The target is a PRELI/MSF1 domain-containing protein from Rhabditida.

Target sequence: MRIWSSEHIFDHEWETVAQAAFRKYPNPLNRSITGIDVVKQTLEAGKILTERIIQSHFSIPSWATKLTGFSGTQYSHEYTVIDPTRKEFSLTTRNLNGSSFLRVDEKLTYTPAHEDPNKTILKQDVIVTITLPAFADYCEKTFLSIYSQNANKGRQGVEWVIDHLKKEYEAISTKVSSEVHEMSEKVLRSFGTTSSSSPKPSTPPPPST

Starting minibinder sequence: MKRAFLLIYVEKPYRRRYYDLIFFPEEEAEEVLEYYREKYRREDREYRRRYGLRRRTIIRLRRI

Co-folded model of the target and the binder:
């Protein structure tokens, strides 16, 4: 059994990071994820509780397939709790297949940074246990080395989603501003033709008295 | 500032299910809700046109 822990700071507020982390997929930076299915979701006391099954595919050497029976397709159970009031997002995963020789338990938490509410802390904890007659310790070390390298891809995936969410929000804001401007012009034209409480004459140019 | 969120549920054929979560300022709720309703109506129609299969979207608004 080996344990790995990491902390990362996103330069974005909690709601932005939580929204991006929940959306997660599809994203072009992590092609190993081949399927996501939501098994259960409830809204309970203002919290969003979601269970997902995540299908992943990994290329593995044929000797590993022969040794373990693992074909490269992994299923994981993911449980998420989002508490918008406390600004806490927790995510727990465990593998479903291959548990006789490999157990991976993962917990991620997203919370606002103490010193700066415009930043978000991701805390990541992983426990790997490999049950093999020999080389279990070496395999655990190798697994965590690969896991650590792939953690950067996961964080980059979150940043990619954040960029797309900002573009969506910009599109909403532009549409709303255009509709407000168009409505305001219609109202002003209506009052402009009748508000000539100042008008008087007559000529085409005295528009502004 | 008070926040609200949308929880968006999309059901594709063969029981494929997708959720999305959108946070926004509460005072913008009507505009944001209408934007996502329109967006998903178009996507659901396009999905049916392209694949001949029905995709269903449910959008729920919650205030924090």
């Amino acid at each position: 059994m080996r344990i790995w822990s990491s902390e990362h700071i996103f330069d974005h507020e909690w709601e932005t990071v939580a929204q991006a982390a929940f959306r997660k997929y599809p994203n072009p930076l992590n092609r190993s994820i081949t399927g996501i299915d939501v098994v259960k979701q409830t809204l309970e006391a203002g919290k969003i509780l979601t269970e997902r099954i995540i299908q992943s595919h990994f290329s593995i050497p044929s000797w590993a397939t022969k040794l373990t029976g693992f074909s490269g397709t992994q299923y994981s159970h993911e449980y998420t709790v989002i508490d918008p009031t406390r600004k806490e997002f927790s995510l727990t995963t465990r593998n479903l297949n291959g548990s006789s020789f490999l157990r991976v338990d993962e917990k991620l938490t997203y919370t606002p940074a103490h010193e700066d509410p415009n930043k978000t802390i991701l805390k990541q904890d992983v426990i790997v246990t490999i049950t093999l007659p020999a080389f279990a310790d070496y395999c655990e070390k190798t697994f965590l080395s690969i896991y650590s390298q792939n953690a950067n891809k996961g964080r980059q995936g979150v940043e990619w989603v954040i960029d797309h969410l900002k573009k969506e929000y910009e599109a909403i804001s532009t549409k709303v501003s255009s509709e407000v401007h168009e409505m305001s012009e219609k109202v002003l034209r209506s009052f402009g033709t009748t508000s000539s409480s100042s008008p008087k004459p007559s000529t085409p140019p005295p528009p502004s008295t | 500032m008070k926040r609200a969120f949308l929880l968006i549920y999309v059901e594709k054929p063969y029981r494929r299910r997708y959720y999305d979560l959108i946070f926004f300022p509460e005072e913008e709720a009507e505009e944001v809700l209408e934007y996502y309703r329109e967006k998903y109506r178009r996507e659901d129609r396009e999905y049916r046109r392209r694949y001949g299969l029905r995709r269903r979207t449910i959008i729920r608004l919650r205030r924090i």

All structures and binding outcomes described here are computational predictions, not measurements.

## Mutant 1: R17W/D20N/I22V

With R17W/D20N/I22V, predicted binding weakens relative to the starting design, which remains the baseline. All three changes lie in the binder's second strand. R17 hydrogen-bonds to the backbone of target V38, whereas W17 only grazes target I36. The neutral N20 rests against target R23 without the salt bridge that D20 makes, and position 22 stays marginal. The binder also shifts on the target. Losing these polar links may explain the decline.

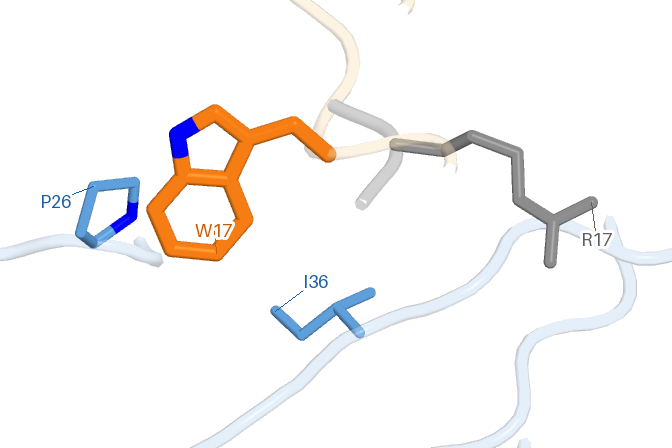
R17W near target P26 and I36, with the old binder laid onto the new pose, the old side chain in gray, the new one in orange and target residues in blue. Throughout, dashed lines are the polar contacts of just the one model drawn; a bond that most other predictions lack is treated as absent in the text.

## Mutant 2: Y9E/Y19A/E38D

For Y9E/Y19A/E38D, we expect much stronger binding than the baseline's. In the second strand, Y19 lies against target F22, V38 and Q41, while the small A19 meets only F22. Nearby, binder R17 gains a backbone-to-backbone hydrogen bond with target V38, so removing the ring may let the strand settle closer. E9 in the first strand just reaches target Q41, and the shorter D38 in the helix gives up a salt bridge to target K175. All three changes carry forward as the new baseline.

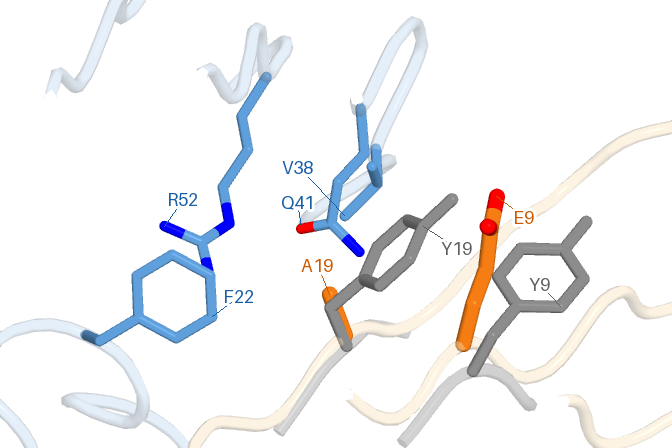
Y19A and Y9E with target F22, V38, Q41 and R52.

## Mutant 3: R16Y/A19Y/F23I

Modelling indicates that R16Y/A19Y/F23I hurts binding severely. No reliable pose emerges, so only the old contacts offer clues. Binder R16 is peripheral, but F23 sits against target W14, E15 and P84, where a branched isoleucine may be a poor substitute for a flat ring. Restoring bulk at position 19 could add to the cost. The baseline is kept.

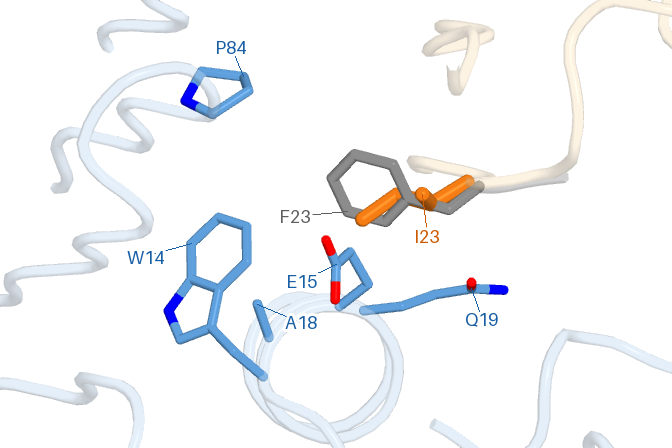
F23I with target W14, E15, A18, Q19 and P84.

## Mutant 4: R3K/K12E/R17W

The computed result for R3K/K12E/R17W is tighter binding. K3 in the first strand forms a salt bridge with target E13, which R3 only brushes in the baseline. Position 12 has no stable contact before or after. W17 gives up the arginine's hydrogen bonds to target D37, V38 and V39, but neighbouring Y18 now engages target Q41 and the T42 backbone.

These gains may outweigh some lost packing at binder F5, L7 and A19. Since R17W also occurs in the weaker mutant 1, tryptophan alone cannot be credited. All three changes join the baseline.

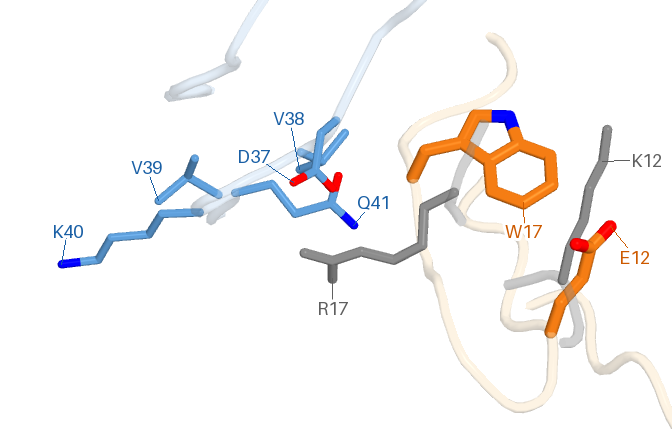
R17W and K12E with target D37, V38, V39, K40 and Q41.

## Mutant 5: F5L/F23Y/R62L

With F5L/F23Y/R62L, predicted binding weakens sharply, and the baseline stands. The smaller L5 in the first strand keeps target P84 but loses L43. Y23 retains target W14 and E15 but leaves P84, possibly because its hydroxyl needs extra room. In the third strand, L62 contacts target L43 as the arginine does. Binder L21 and R60 lose target I48 and L43, respectively, suggesting a general loosening of nonpolar packing.

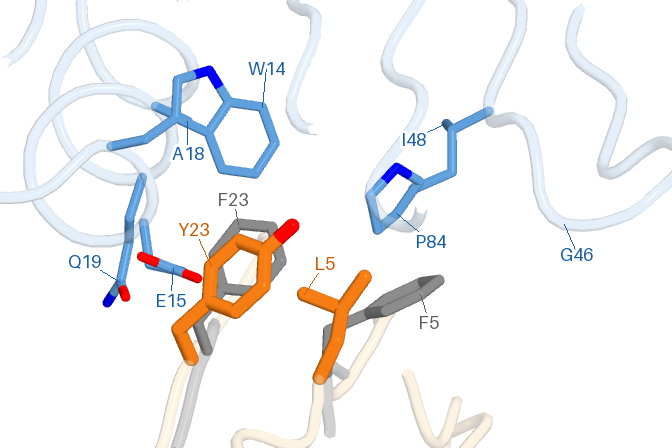
F23Y and F5L with target W14, E15, A18, Q19, G46, I48 and P84.

## Mutant 6: E9L/F23Y/I64L

For E9L/F23Y/I64L, we expect far weaker binding than the baseline's. Binder E9 hydrogen-bonds to target Q41 in the baseline. Leucine's side chain cannot do so and meets target V38 instead. Y23 again loses target P84, while L64 at the binder's end preserves its own contact with that proline. Binder Y18 also loses hydrogen bonds to target Q41 and T42, so a disrupted polar network may contribute. None of the changes is retained.

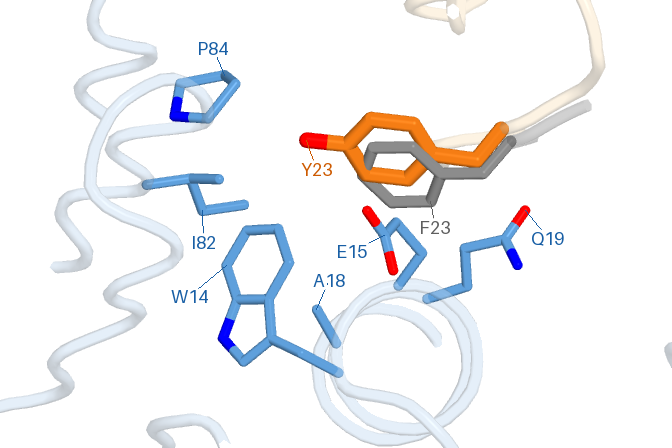
F23Y with target W14, E15, A18, Q19, I82 and P84.

## Mutant 7: K3I/A19Y/D20N

Modelling indicates that K3I/A19Y/D20N greatly impairs binding, and the mutant is dropped. Its placement on the target is uncertain. I3 and N20 lack the charges needed for the baseline's salt bridges to target E13 and R23, and Y19 returns a large ring to the site beside target F22. Either effect could be responsible.

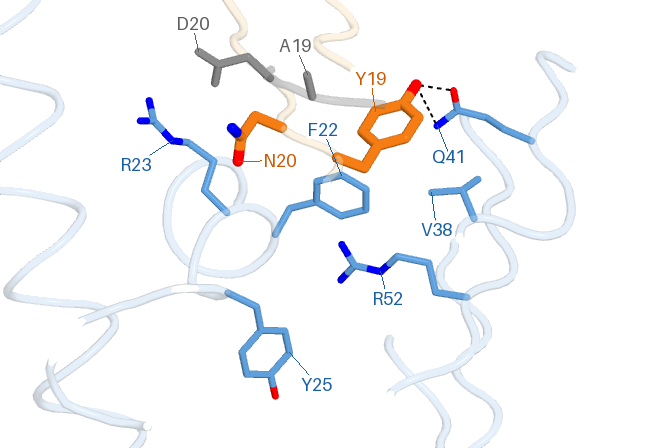
A19Y and D20N with target F22, R23, Y25, V38, Q41 and R52.

## Mutant 8: Y18L/D20E/F23Y

The computed result for Y18L/D20E/F23Y is much weaker binding, with no dependable pose. In the baseline, Y18 lies against target F22, Q41, T42, I48 and T50 and hydrogen-bonds to the target backbone at T42 and L43. Leucine has neither its ring nor its hydroxyl. E20 keeps the charge that pairs with target R23 but on a longer side chain, and Y23 adds a polar group near target P84. The baseline is unchanged.

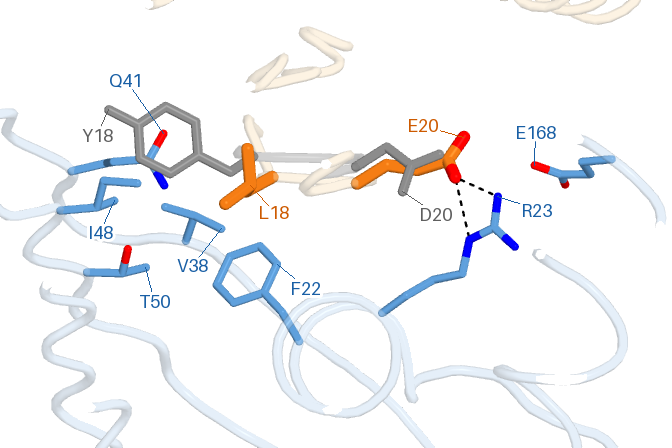
Y18L and D20E with target F22, R23, V38, Q41, I48, T50 and E168.

## Mutant 9: E9Y/D20Y/F23E

With E9Y/D20Y/F23E, predicted binding falls steeply, and the binder cannot be placed reliably. Tyrosines replace the carboxylates that pair with target Q41 and R23. E23 brings a negative charge to a site where a ring rests on target W14, P84 and the acidic E15, probably sacrificing packing and adding repulsion. The changes are discarded.

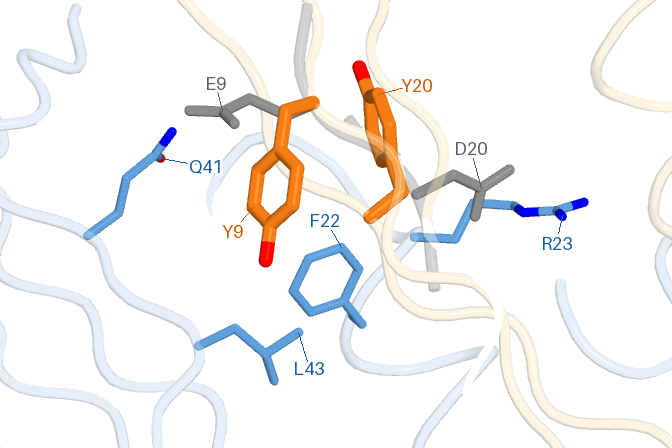
E9Y and D20Y with target F22, R23, Q41 and L43, the mutant laid onto the baseline's pose.

## Mutant 10: Y18V/A19P/I22W

For Y18V/A19P/I22W, expected binding is far below that of the baseline, which is kept. The pose moves, and neither V18 nor P19 holds a stable contact. Valine lacks the tyrosine's reach toward target T42, I48 and T50, and proline, with no backbone NH, may distort the second strand. W22 extends beyond target Q19 to R23, L165, E168 and Y169, but this added surface apparently does not compensate.

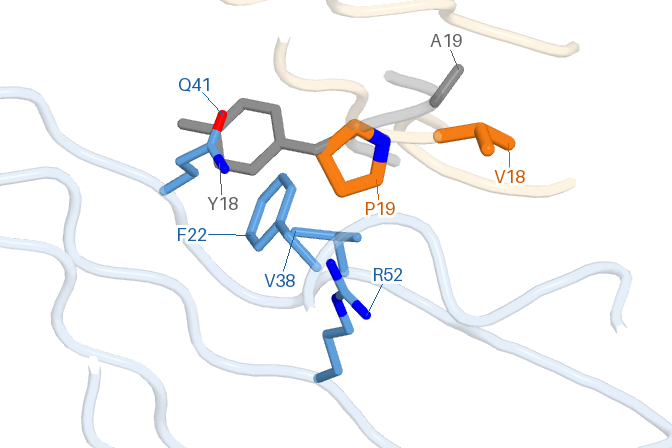
Y18V and A19P with target F22, V38, Q41 and R52, the old binder laid onto the new pose.

## Mutant 11: F5L/L21R/Y35E

Modelling indicates that F5L/L21R/Y35E hurts binding badly and leaves the pose unresolved. Binder L21 occupies a hydrophobic patch formed by target F22, I48 and I82, where burying an arginine is likely to be costly. The other changes remove rings that cover target L43 and P84 (binder F5) and target I172 (binder Y35, in the helix). The baseline stays.

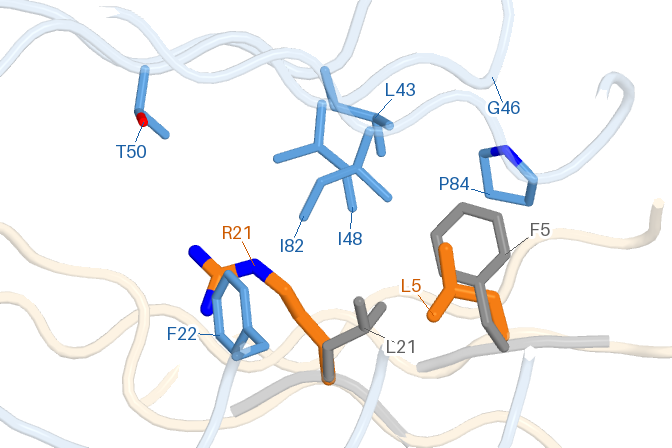
L21R and F5L with target F22, L43, G46, I48, T50, I82 and P84, the mutant laid onto the baseline's pose.

## Mutant 12: L7D/L21V/F23Y

The computed result for L7D/L21V/F23Y is a large loss of binding, without a trustworthy pose. Aspartate introduces charge where L7, in the first strand, meets the nonpolar target residues L43 and I48. V21 remains hydrophobic but may be too short to span target F22, I48 and I82. With F23Y also present, the effects cannot be separated. Nothing carries forward.

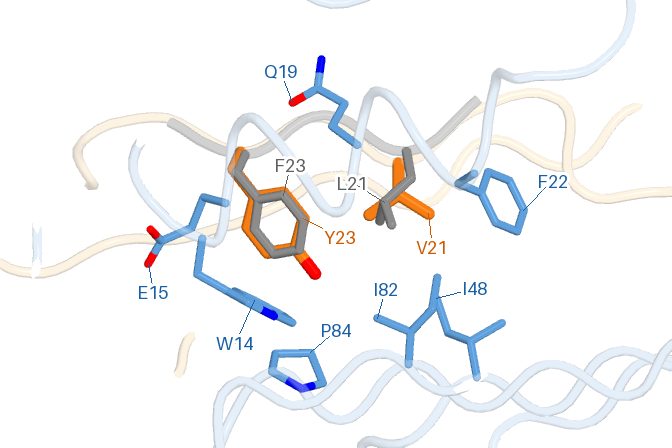
F23Y and L21V with target W14, E15, Q19, F22, I48, I82 and P84.

## Mutant 13: K3I/D20N/E43Y

With K3I/D20N/E43Y, predicted binding weakens greatly, so the baseline holds. I3 loses the salt bridge to target E13 and only skims target E15, while N20 touches target R23 without pairing charges. Position 43 of the binder's helix makes no lasting contact in either form. The binder shifts, and hydrogen bonds from E9 to target Q41 and from Y18 to target T42 disappear. The salt bridges may therefore help keep the strands in position.

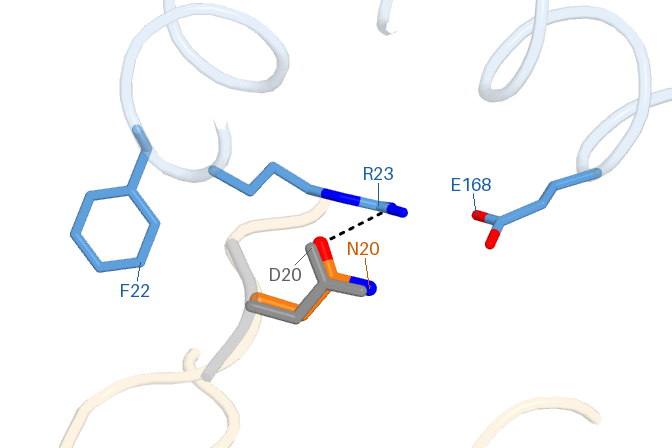
D20N with target F22, R23 and E168.

## Mutant 14: R16L/W17H/L21T

For R16L/W17H/L21T, we expect much weaker binding than the baseline's, and no clear binding mode appears. Binder R16 and W17 have only glancing contact with target V38 and Q41. The likelier cause, though not isolated, is the smaller, polar T21 facing target F22, I48 and I82. The mutant is set aside.

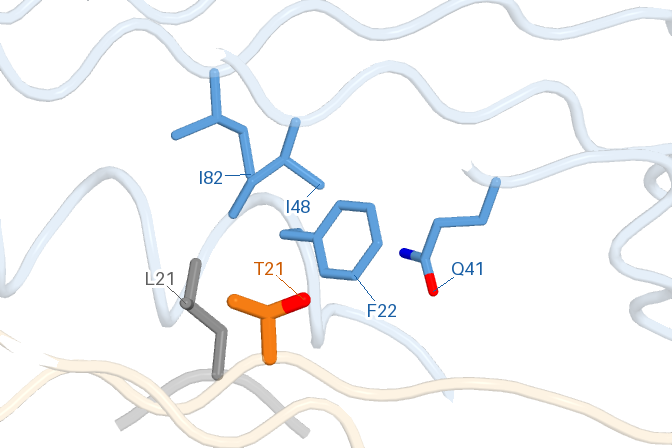
L21T with target F22, Q41, I48 and I82.

## Mutant 15: W17H/D20W/R62W

Modelling indicates that W17H/D20W/R62W hurts binding, and the baseline remains. In a shifted pose, H17 gains backbone hydrogen bonds with target D37 and V38. However, W20 lies on target R23 with no salt bridge, and W62 meets target A45 and G46 instead of L43. Binder Y18 also disengages from target Q41. These losses plausibly exceed the gain at position 17.

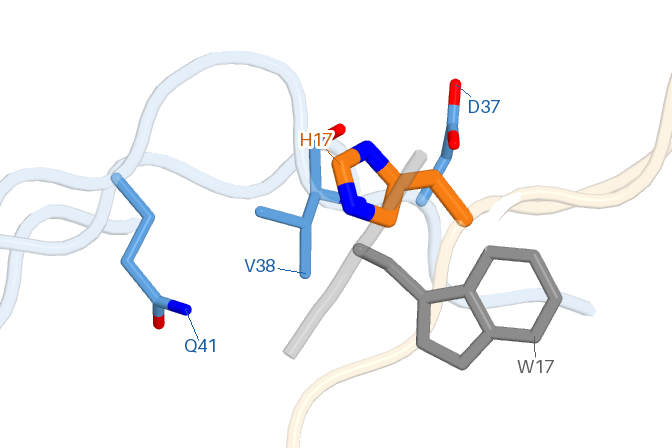
W17H with target D37, V38 and Q41.

## Mutant 16: W17M/Y18H/I22Y

The computed result for W17M/Y18H/I22Y is essentially unaltered binding. H18 loses the tyrosine's broad contacts and scarcely reaches target V38, but M17 packs against that valine and forms backbone hydrogen bonds with it and target D37. Y22 trades target Q19 for L165. As the pose shifts, binder F5, L7 and A19 regain target I48, Q41 and F22, respectively. This alternative arrangement seems to offset the loss of Y18, but offers no advantage and does not replace the baseline.

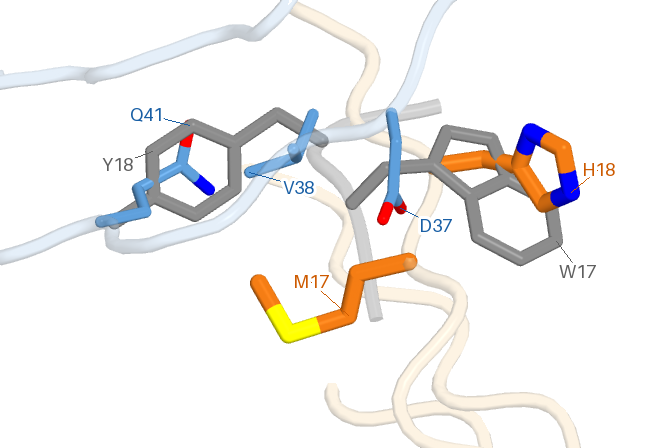
Y18H and W17M with target D37, V38 and Q41, the old binder laid onto the new pose.

## Mutant 17: L21D/Y35E/Y36L

With L21D/Y35E/Y36L, predicted binding drops heavily, and the complex has no well-defined pose. D21 would put a carboxylate against the hydrophobic target residues F22, I48 and I82. In the binder's helix, E35 removes the ring resting on target I172, and L36 lacks the hydroxyl for a hydrogen bond to target E168. Both the strand and the helix probably suffer, and the changes are not kept.

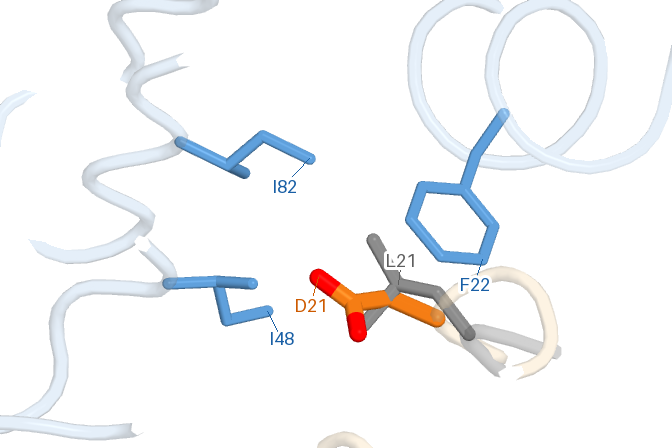
L21D with target F22, I48 and I82, the mutant laid onto the baseline's pose.

## Mutant 18: E9D/L21E/E31M

For E9D/L21E/E31M, we expect far weaker binding than the baseline's, again with an uncertain pose. D9 shortens the side chain that bonds to target Q41, and M31 alters a helix contact with target V176. E21 is the main suspect, since it brings charge to the nonpolar patch at target F22, I48 and I82, and every mutant lacking binder L21 fares similarly. The baseline is retained.

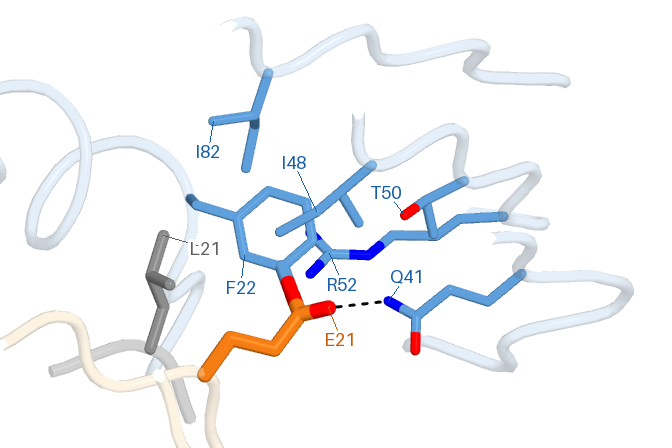
L21E with target F22, Q41, I48, T50, R52 and I82.

## Final design

The best design is mutant 4, which differs from the start by R3K/Y9E/K12E/R17W/Y19A/E38D. Its predicted binding is far stronger than the starting design's, and its interface is modelled with confidence.

Final sequence: MKKAFLLIEVEEPYRRWYADLIFFPEEEAEEVLEYYRDKYRREDREYRRRYGLRRRTIIRLRRI

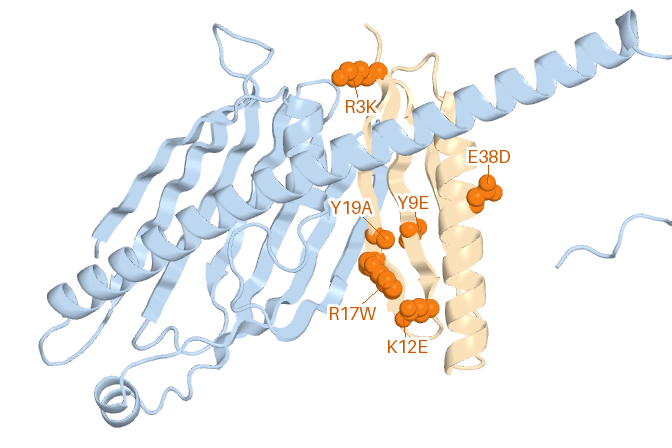
The whole final complex, with the target in pale blue, the binder in pale orange and side chains that differ from the start as orange spheres.

## What the predictions favor

Because every mutant combines several changes, preferences at single positions are inferences. The predictions favor a hydrophobic centre on the binder's second strand: leucine at 21 against target F22, I48 and I82, and phenylalanine at 23 against target W14, E15 and P84. Binder F5 and L7 extend this surface over target L43, I48 and P84. A small alanine appears to suit position 19. The target stretch from D37 to L43 can be engaged either by binder Y18, supported by E9, or about equally well through backbone bonds from position 17.

Around this centre, the predictions favor complementary charges, with binder D20 facing target R23 and binder K3 facing target E13. The binder's helix adds Y35 against target I172, Y36 bonded to target E168, and D38, which pairs with target K175 in the final model.

The changes to avoid are charged, polar or shorter residues at binder position 21, replacement of F23 even by tyrosine, tyrosine or proline at 19, and loss of the charges at 3 and 20. Extra bulk elsewhere does not rescue predicted binding in the mutants that give up these features.